# Shaping a minibinder for a ribosomal subunit interface protein

A histidine sits in a loop at one end of this binding site, just beyond a strand carrying leucine and isoleucine side chains. The target is a ribosomal subunit interface protein from Verrucomicrobiota, and the binder has 85 residues.

Target: MKNNLILSGLHFDLKDGHKTLISEKMEKIFKHEEKIIRARIELEHDSKSSSHKNEYVAKGHLELKGTTITISTASDNINKSIDDLVDKLDRGLRRRSRLRRVKRKQGSLNELPQAA

Starting binder: SLSRRYLRRLARRAERQLREGKPANLRVEYDKIPNIEAAIELLSRIGEKYGAPMIIIDKDPEEARRLYGKSGKYIEITLKKRKDD

Predicted starting complex, target first:
Amino acid sequence: MKNNLILSGLHFDLKDGHKTLISEKMEKIFKHEEKIIRARIELEHDSKSSSHKNEYVAKGHLELKGTTITISTASDNINKSIDDLVDKLDRGLRRRSRLRRVKRKQGSLNELPQAA
Amino acid sequence: SLSRRYLRRLARRAERQLREGKPANLRVEYDKIPNIEAAIELLSRIGEKYGAPMIIIDKDPEEARRLYGKSGKYIEITLKKRKDD
Repeated sequence: MKNNLILSGLHFDLKDGHKTLISEKMEKIFKHEEKIIRARIELEHDSKSSSHKNEYVAKGHLELKGTTITISTASDNINKSIDDLVDKLDRGLRRRSRLRRVKRKQGSLNELPQAA
Repeated sequence: SLSRRYLRRLARRAERQLREGKPANLRVEYDKIPNIEAAIELLSRIGEKYGAPMIIIDKDPEEARRLYGKSGKYIEITLKKRKDD
């Protein structure tokens, strides 16, 4: 399974530090969730907001088999928006994995070994 | 077409760099590709072939086209390996 990470910016100058930070955080997600086909991360500076509560936006799109997880976060700091985004993506993936595991356990109950 | 020829040149440049065991760094002129998804698909296949599935795009080519029309803008695309455990 290939895991593409696509990172882009909108009105936001991506520097090597941003590229490294996102790559490292997404690598951890890819290691735990090998079913991810592709991840697209988009960083945005929204200059319309002069008071700045939502000035920096991070958007994430995770392609899975048969579905896509889409999350958008915003704050006054791009690193905070990135951290929040990755946390929410990870939580969403863990919930889906738990639900799939419950279904597998029901199908496997007849195969449990007998206690000695 | 000229777009297919340009994509073919990008592919050869990417393969050359990746064969040397280094990340591929490509300067892509936005108005010479048919669309960004076509470039991503081609470069993704090449990256996977050489163990470099990560694609970093450092500018939004659609915003650049909207603001400046077809002239002169480029994006940088980097293909790199995933880090080990």

All structures are models, and every verdict on binding is a prediction drawn from a computed interface, not a measurement. Each mutant is compared with the current lead, initially the starting binder.

## Strand 2 and its neighbours

What follows from P34L+M54P+D58E? Binder loop residue P34 has no steady partner; on strand 2, M54 rests against target L5 and S23, and D58 forms a salt bridge with target K19.

Prediction: Binding is weaker, and the mutant cannot be placed reliably on the target, so no contacts explain the loss.

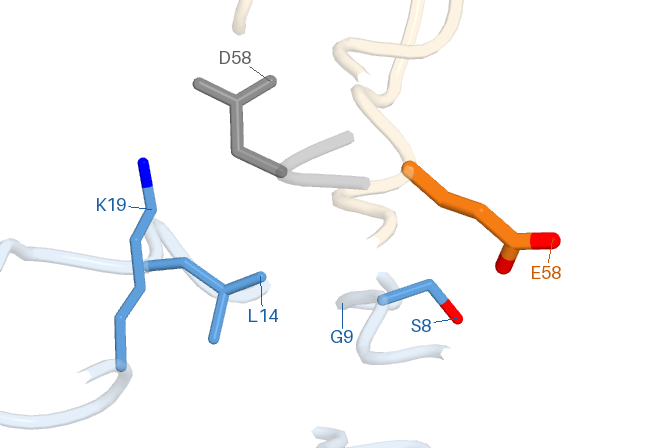
D58E, overlaid on the lead's pose near target S8 and K19, with the old side chain gray, the new one orange and target residues blue. Throughout, dashed lines are the polar contacts of just the one model drawn; a bond that most other predictions lack is treated as absent in the text.

How does S44M+M54P+E63V fare? Binder S44 on helix 2 grazes target N4 and R38, M54 meets L5 and S23, and E63 on helix 3 hydrogen-bonds to target H11.

Prediction: The modelled interface deteriorates, leaving no dependable arrangement. No single replacement can be blamed.

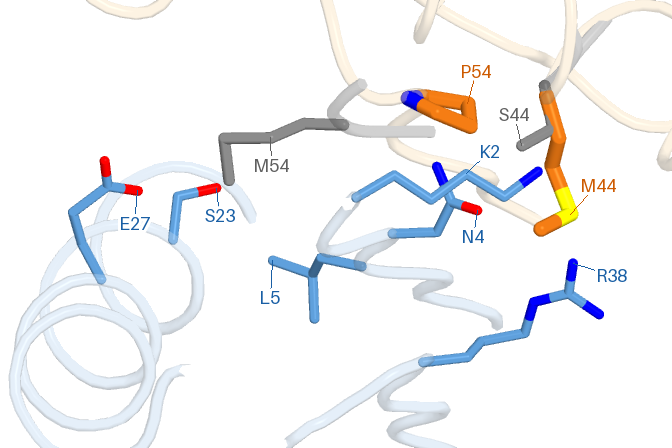
S44M+M54P, overlaid on the lead's pose near target N4, L5, S23 and R38.

What does E41T+I57E+K59E do? Binder E41 on helix 2 pairs with target R38; strand residue I57 bonds to the backbone of target L7 and touches S8; loop residue K59 brushes target G9.

Prediction: Affinity falls, and the binder's position is uncertain. Losing a salt bridge while adding charge to the pairing strand may contribute.

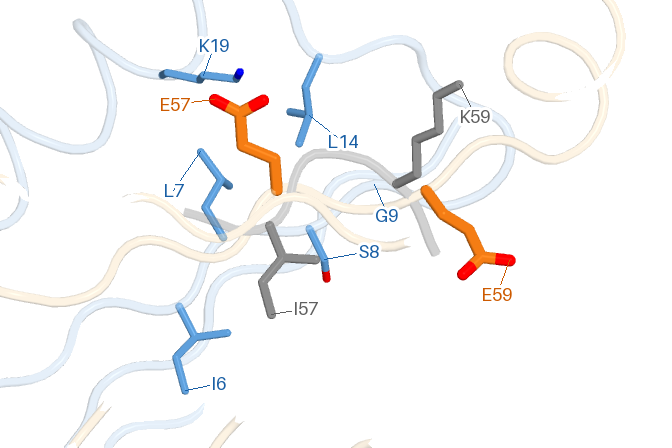
I57E+K59E, overlaid on the lead's pose beside target L7, S8 and G9.

And E41R+I56T+K59L? This changes the same partners of target R38 and G9, plus binder strand residue I56, which lies against target L7 and K19.

Prediction: The set is deleterious and yields no trustworthy complex. Arginine may repel R38, and threonine offers less nonpolar surface.

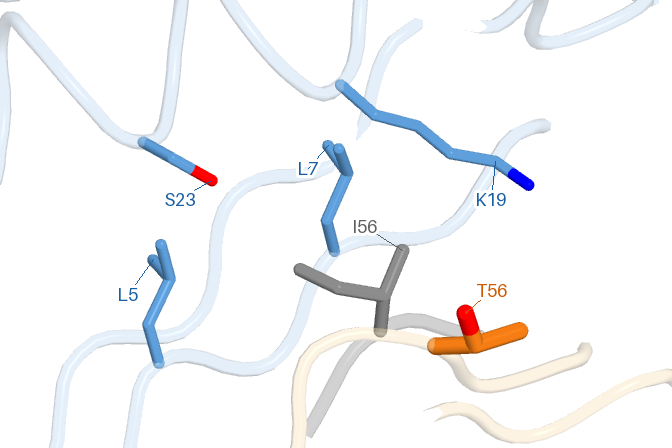
I56T, overlaid on the lead's pose near target L7 and K19.

## The tail and flanking helices

What comes of I40K+R82Q+D84A? Binder I40 on helix 2 covers target I6. In the binder's tail, R82 forms a salt bridge with target E27, while D84 has no lasting contact.

Prediction: Binding weakens, with the docking unresolved. Placing charge beside I6 or removing it beside E27 could be costly.

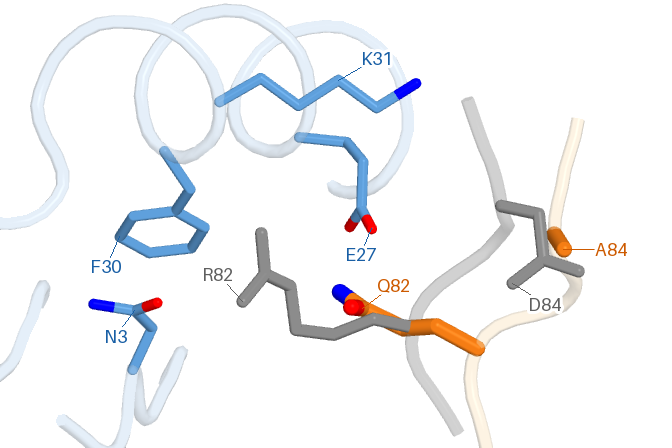
R82Q+D84A, overlaid on the lead's pose near target E27 and K31.

How about K59N+R82Y+K83Y? Binder K59 skims target G9, R82 pairs with target E27, and neighbouring K83 only just reaches that glutamate.

Prediction: Affinity falls. The new contacts are uncertain, but tyrosines cannot replace the positive charges near E27.

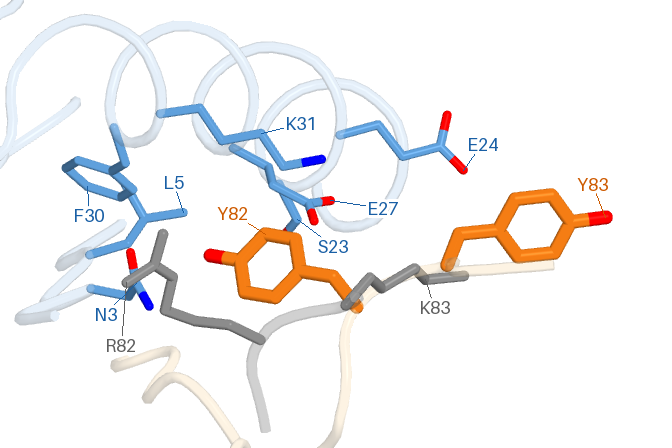
R82Y+K83Y with target E27, F30 and K31.

What happens with I40V+E48W+L67Y? On binder helix 2, I40 touches target I6 and E48 touches target K2; L67 on helix 3 has no regular partner.

Prediction: The modelled interface deteriorates and no clear placement emerges. Reduced coverage of I6, or lost attraction to K2, might be responsible.

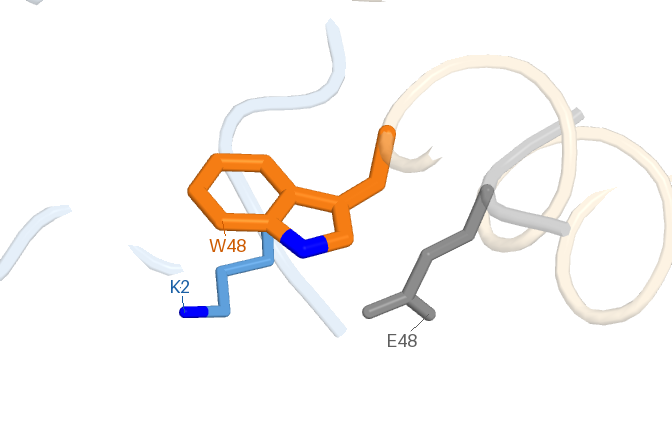
E48W with target K2.

## Along the paired strands

Where does S44Q+I55E+L67R lead? Binder I55 bonds to the backbone of target L5 and leans on I6. S44 lightly meets target N4 and R38, and L67 lacks steady contact.

Prediction: Binding is weaker, without a reliable complex. Glutamate plausibly suits this nonpolar stretch less well than isoleucine.

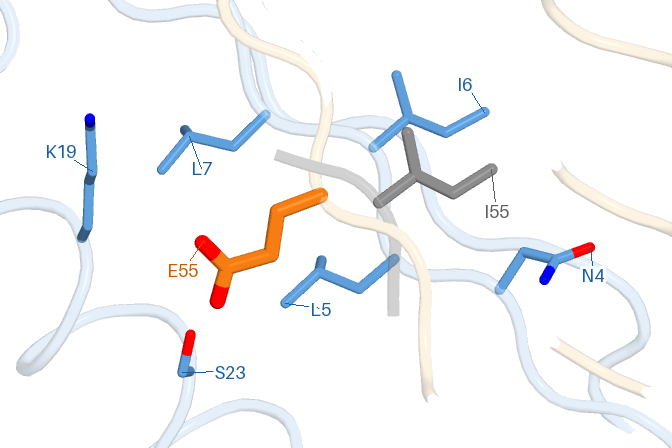
I55E, overlaid on the lead's pose beside target L5 and I6.

What of S44E+M54P+I57F? Binder S44 sits loosely by target N4 and R38, M54 touches L5 and S23, and I57 engages L7 and S8.

Prediction: The combination is deleterious. Its geometry is unsettled, so crowding by phenylalanine is only a guess.

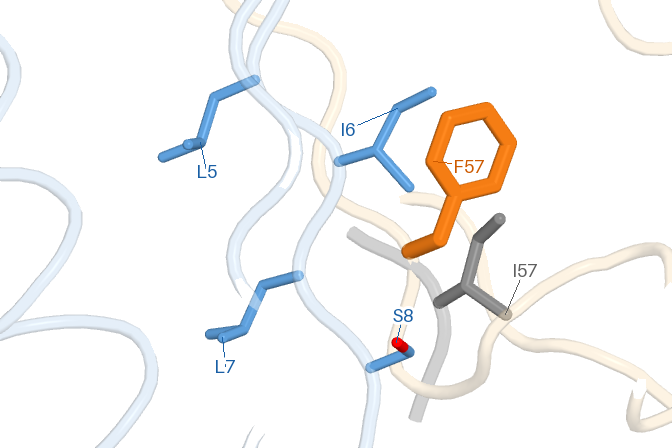
I57F with target L5, I6, L7 and S8.

How does I57L+D58E+E63V compare? Binder I57 engages target L7 and S8, D58 pairs with K19, and E63 hydrogen-bonds to H11.

Prediction: Affinity rises sharply, and this mutant becomes the current lead. The binder shifts: L57 nestles against target L7, L14 and K19, and V63 against H11, F12 and D13. E58 touches target I6 and S8, makes backbone hydrogen bonds with L7 and G9, and forms a salt bridge with R40.

Binder M54 gains a backbone bond to target L5, while I40, E41 and P53 lose their links to I6, R38 and N4, respectively. More extensive strand pairing probably outweighs these losses, though no replacement earns the credit alone.

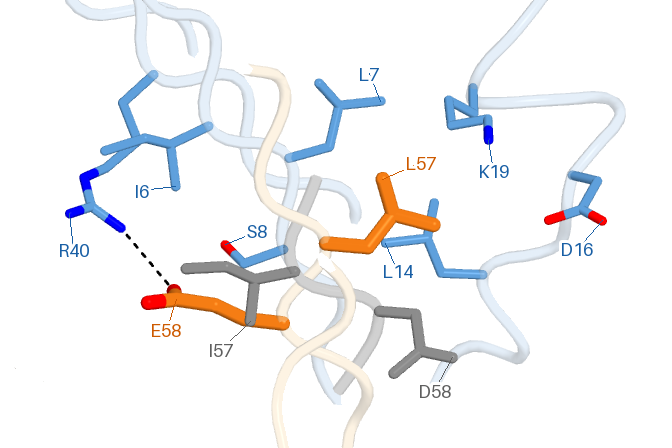
I57L+D58E with target L7, S8, K19 and R40.

What does V63N+T78Q+R82Y bring? Binder V63 lies against target H11, F12 and D13; T78 on strand 3 hydrogen-bonds to target K19; R82 now bonds to target N3 and touches E27.

Prediction: Binding is much weaker, and the model finds no convincing fit. Loop packing and both hydrogen bonds may be disturbed.

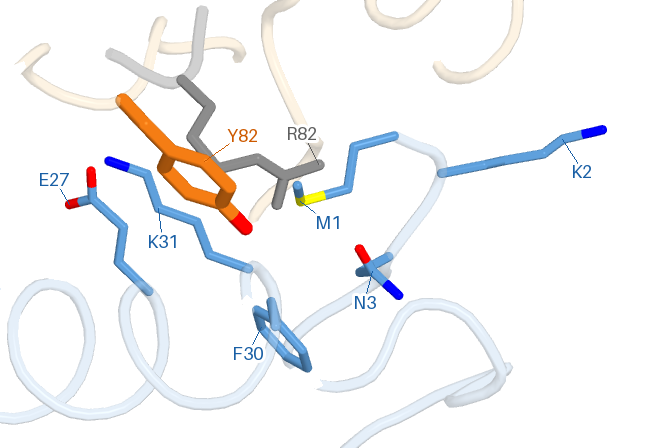
R82Y with target N3, E27 and F30.

And S44E+E58I+R82L? Binder S44 now grazes target K2 and N4, E58 joins the target strand and R40, and R82 reaches N3 and E27.

Prediction: Affinity falls steeply, with no dependable docking. The nonpolar side chains cannot reproduce the R40 salt bridge or the N3 hydrogen bond, a likely cost.

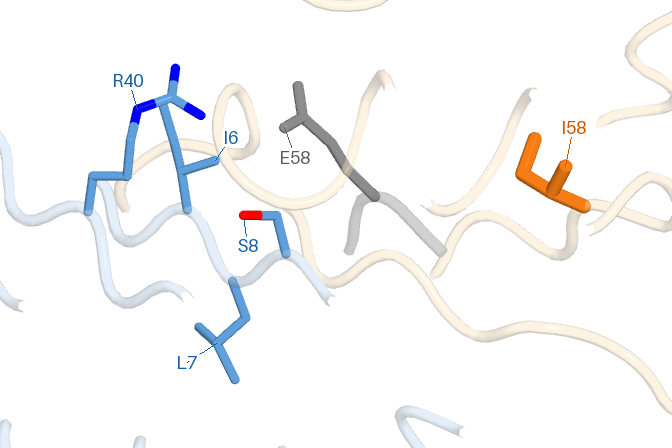
E58I, overlaid on the lead's pose near target I6, S8 and R40.

What results from I56R+Y68M+R82W? Binder I56 makes backbone bonds with target L5 and L7 and covers I6. Y68 on helix 3 hydrogen-bonds to target D13, and R82 meets N3 and E27.

Prediction: The modelled interface deteriorates greatly. R56 keeps the strand contacts but sits near positively charged target R40. M68 lets go of D13, and W82 rests on target E27 and F30 without bonding to N3. Repulsion and lost hydrogen bonds probably combine.

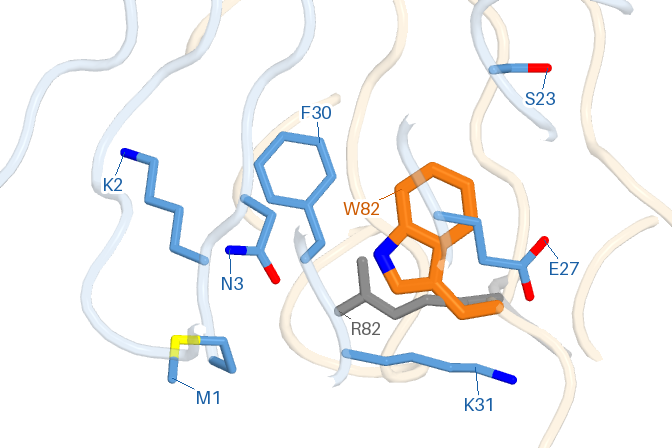
R82W with target N3, E27 and F30.

How does I55M+I56Y+D60I perform? Binder I55 touches target L5 and K19, and I56 pairs with L5 and L7. Loop residue D60 contacts target L10 and bonds to the backbone of H11.

Prediction: The set is strongly deleterious, and its placement is doubtful. Larger side chains may disrupt strand packing, and isoleucine lacks aspartate's hydrogen-bonding group.

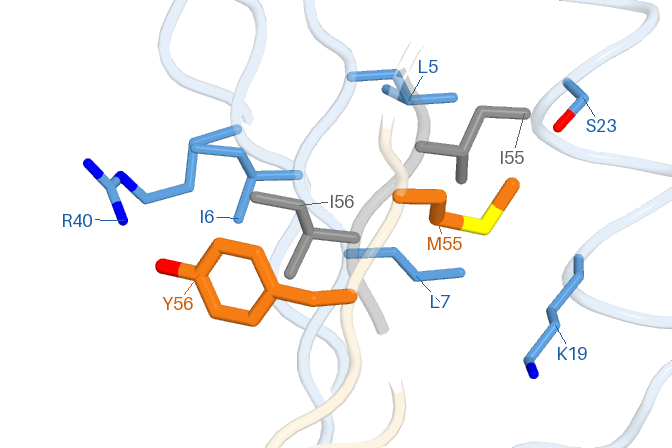
I55M+I56Y with target L5, I6, L7 and K19.

What about M54P+E58L+K59P? Binder M54 bonds to the backbone of target L5, E58 links to L7, G9 and R40, and K59 brushes G9 and L14.

Prediction: Binding is far weaker. P54 retains the L5 bond, but L58 loses the G9 bond and R40 salt bridge, and P59 makes no steady contact. The damage seems to lie at the 58–59 end of the strand.

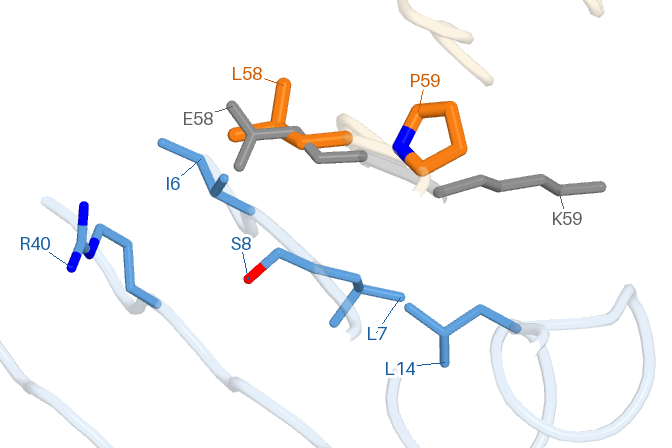
E58L+K59P with target L7, S8, L14 and R40.

## Around helix 2 and the target's N-terminus

What follows from S44M+P53L+M54P? Binder S44 skims target K2 and N4, strand residue P53 scarcely reaches N3, and M54 pairs with L5.

Prediction: The modelled interface improves, and all three replacements join the current lead. M44 lies along target K2, N3 and N4, while L53 contacts N4, L5 and F30. P54 touches N4 and keeps the L5 bond, which proline can accept through its carbonyl. Binder E37 gains a salt bridge to target R38, and K80 a hydrogen bond to S23. Added packing at 44 and 53 is a plausible cause, though neither is tested alone.

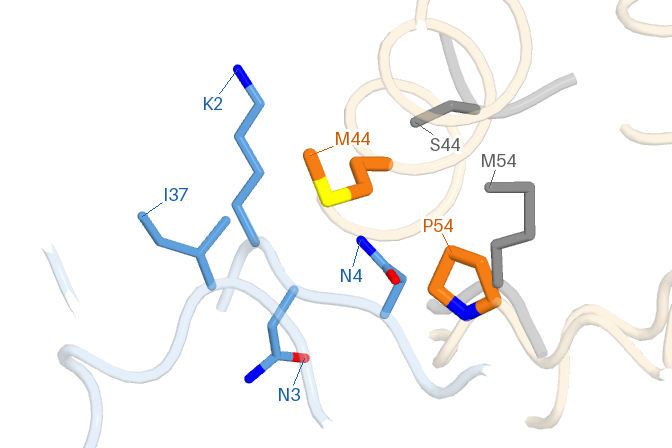
S44M+M54P with target K2, N3 and N4.

What does Q17E+I36P+G47A change? Binder Q17 is on helix 1, I36 and G47 are on helix 2, and none steadily touches the target.

Prediction: Affinity falls. The new residues also lack steady contacts, yet binder E37 loses target R38, and M44 loses K2 and N3. An indirect effect, perhaps proline altering helix 2, could explain this.

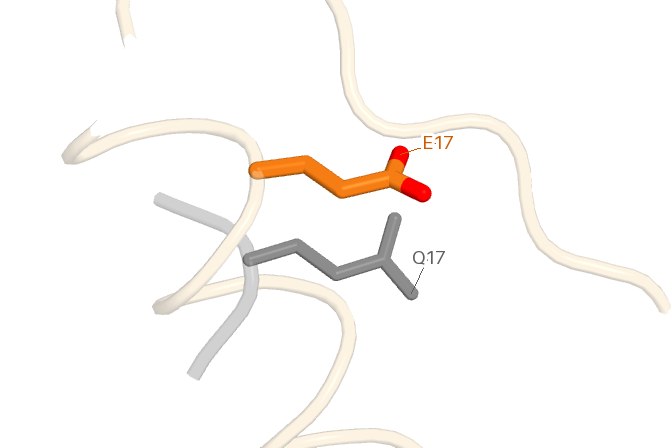
Q17E, with no target residue close enough to be drawn.

## The whole interface

The best design carries S44M+P53L+M54P+I57L+D58E+E63V, and its predicted binding is far stronger than the starting binder's.

Final binder: SLSRRYLRRLARRAERQLREGKPANLRVEYDKIPNIEAAIELLMRIGEKYGALPIILEKDPEVARRLYGKSGKYIEITLKKRKDD

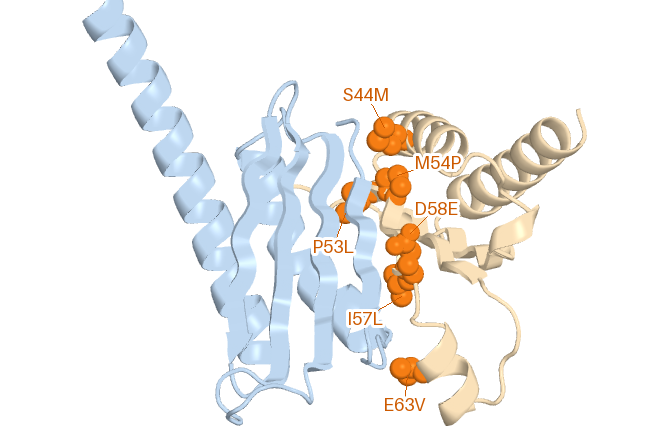
The final complex, with the target pale blue, the binder pale orange and side chains that differ from the start as orange spheres.

The predictions favor a binder strand whose backbone at 54, 56 and 58 pairs with target L5, L7 and G9. Nonpolar side chains suit binder positions 53–57, and glutamate at 58 reaches target R40. On the flanks, they favor methionine at 44 against the target's N-terminus, valine at 63 against its histidine loop, and hydrogen-bonding residues at 60, 68, 78 and 82 for target H11, D13, K19 and N3.

They disfavor charge at binder positions 55–57, nonpolar replacements at 58, and giving up R82, although each lesson rests on combined replacements. Context matters: S44M, M54P, D58E and E63V all appear both in the final design and in mutants with weaker predicted binding.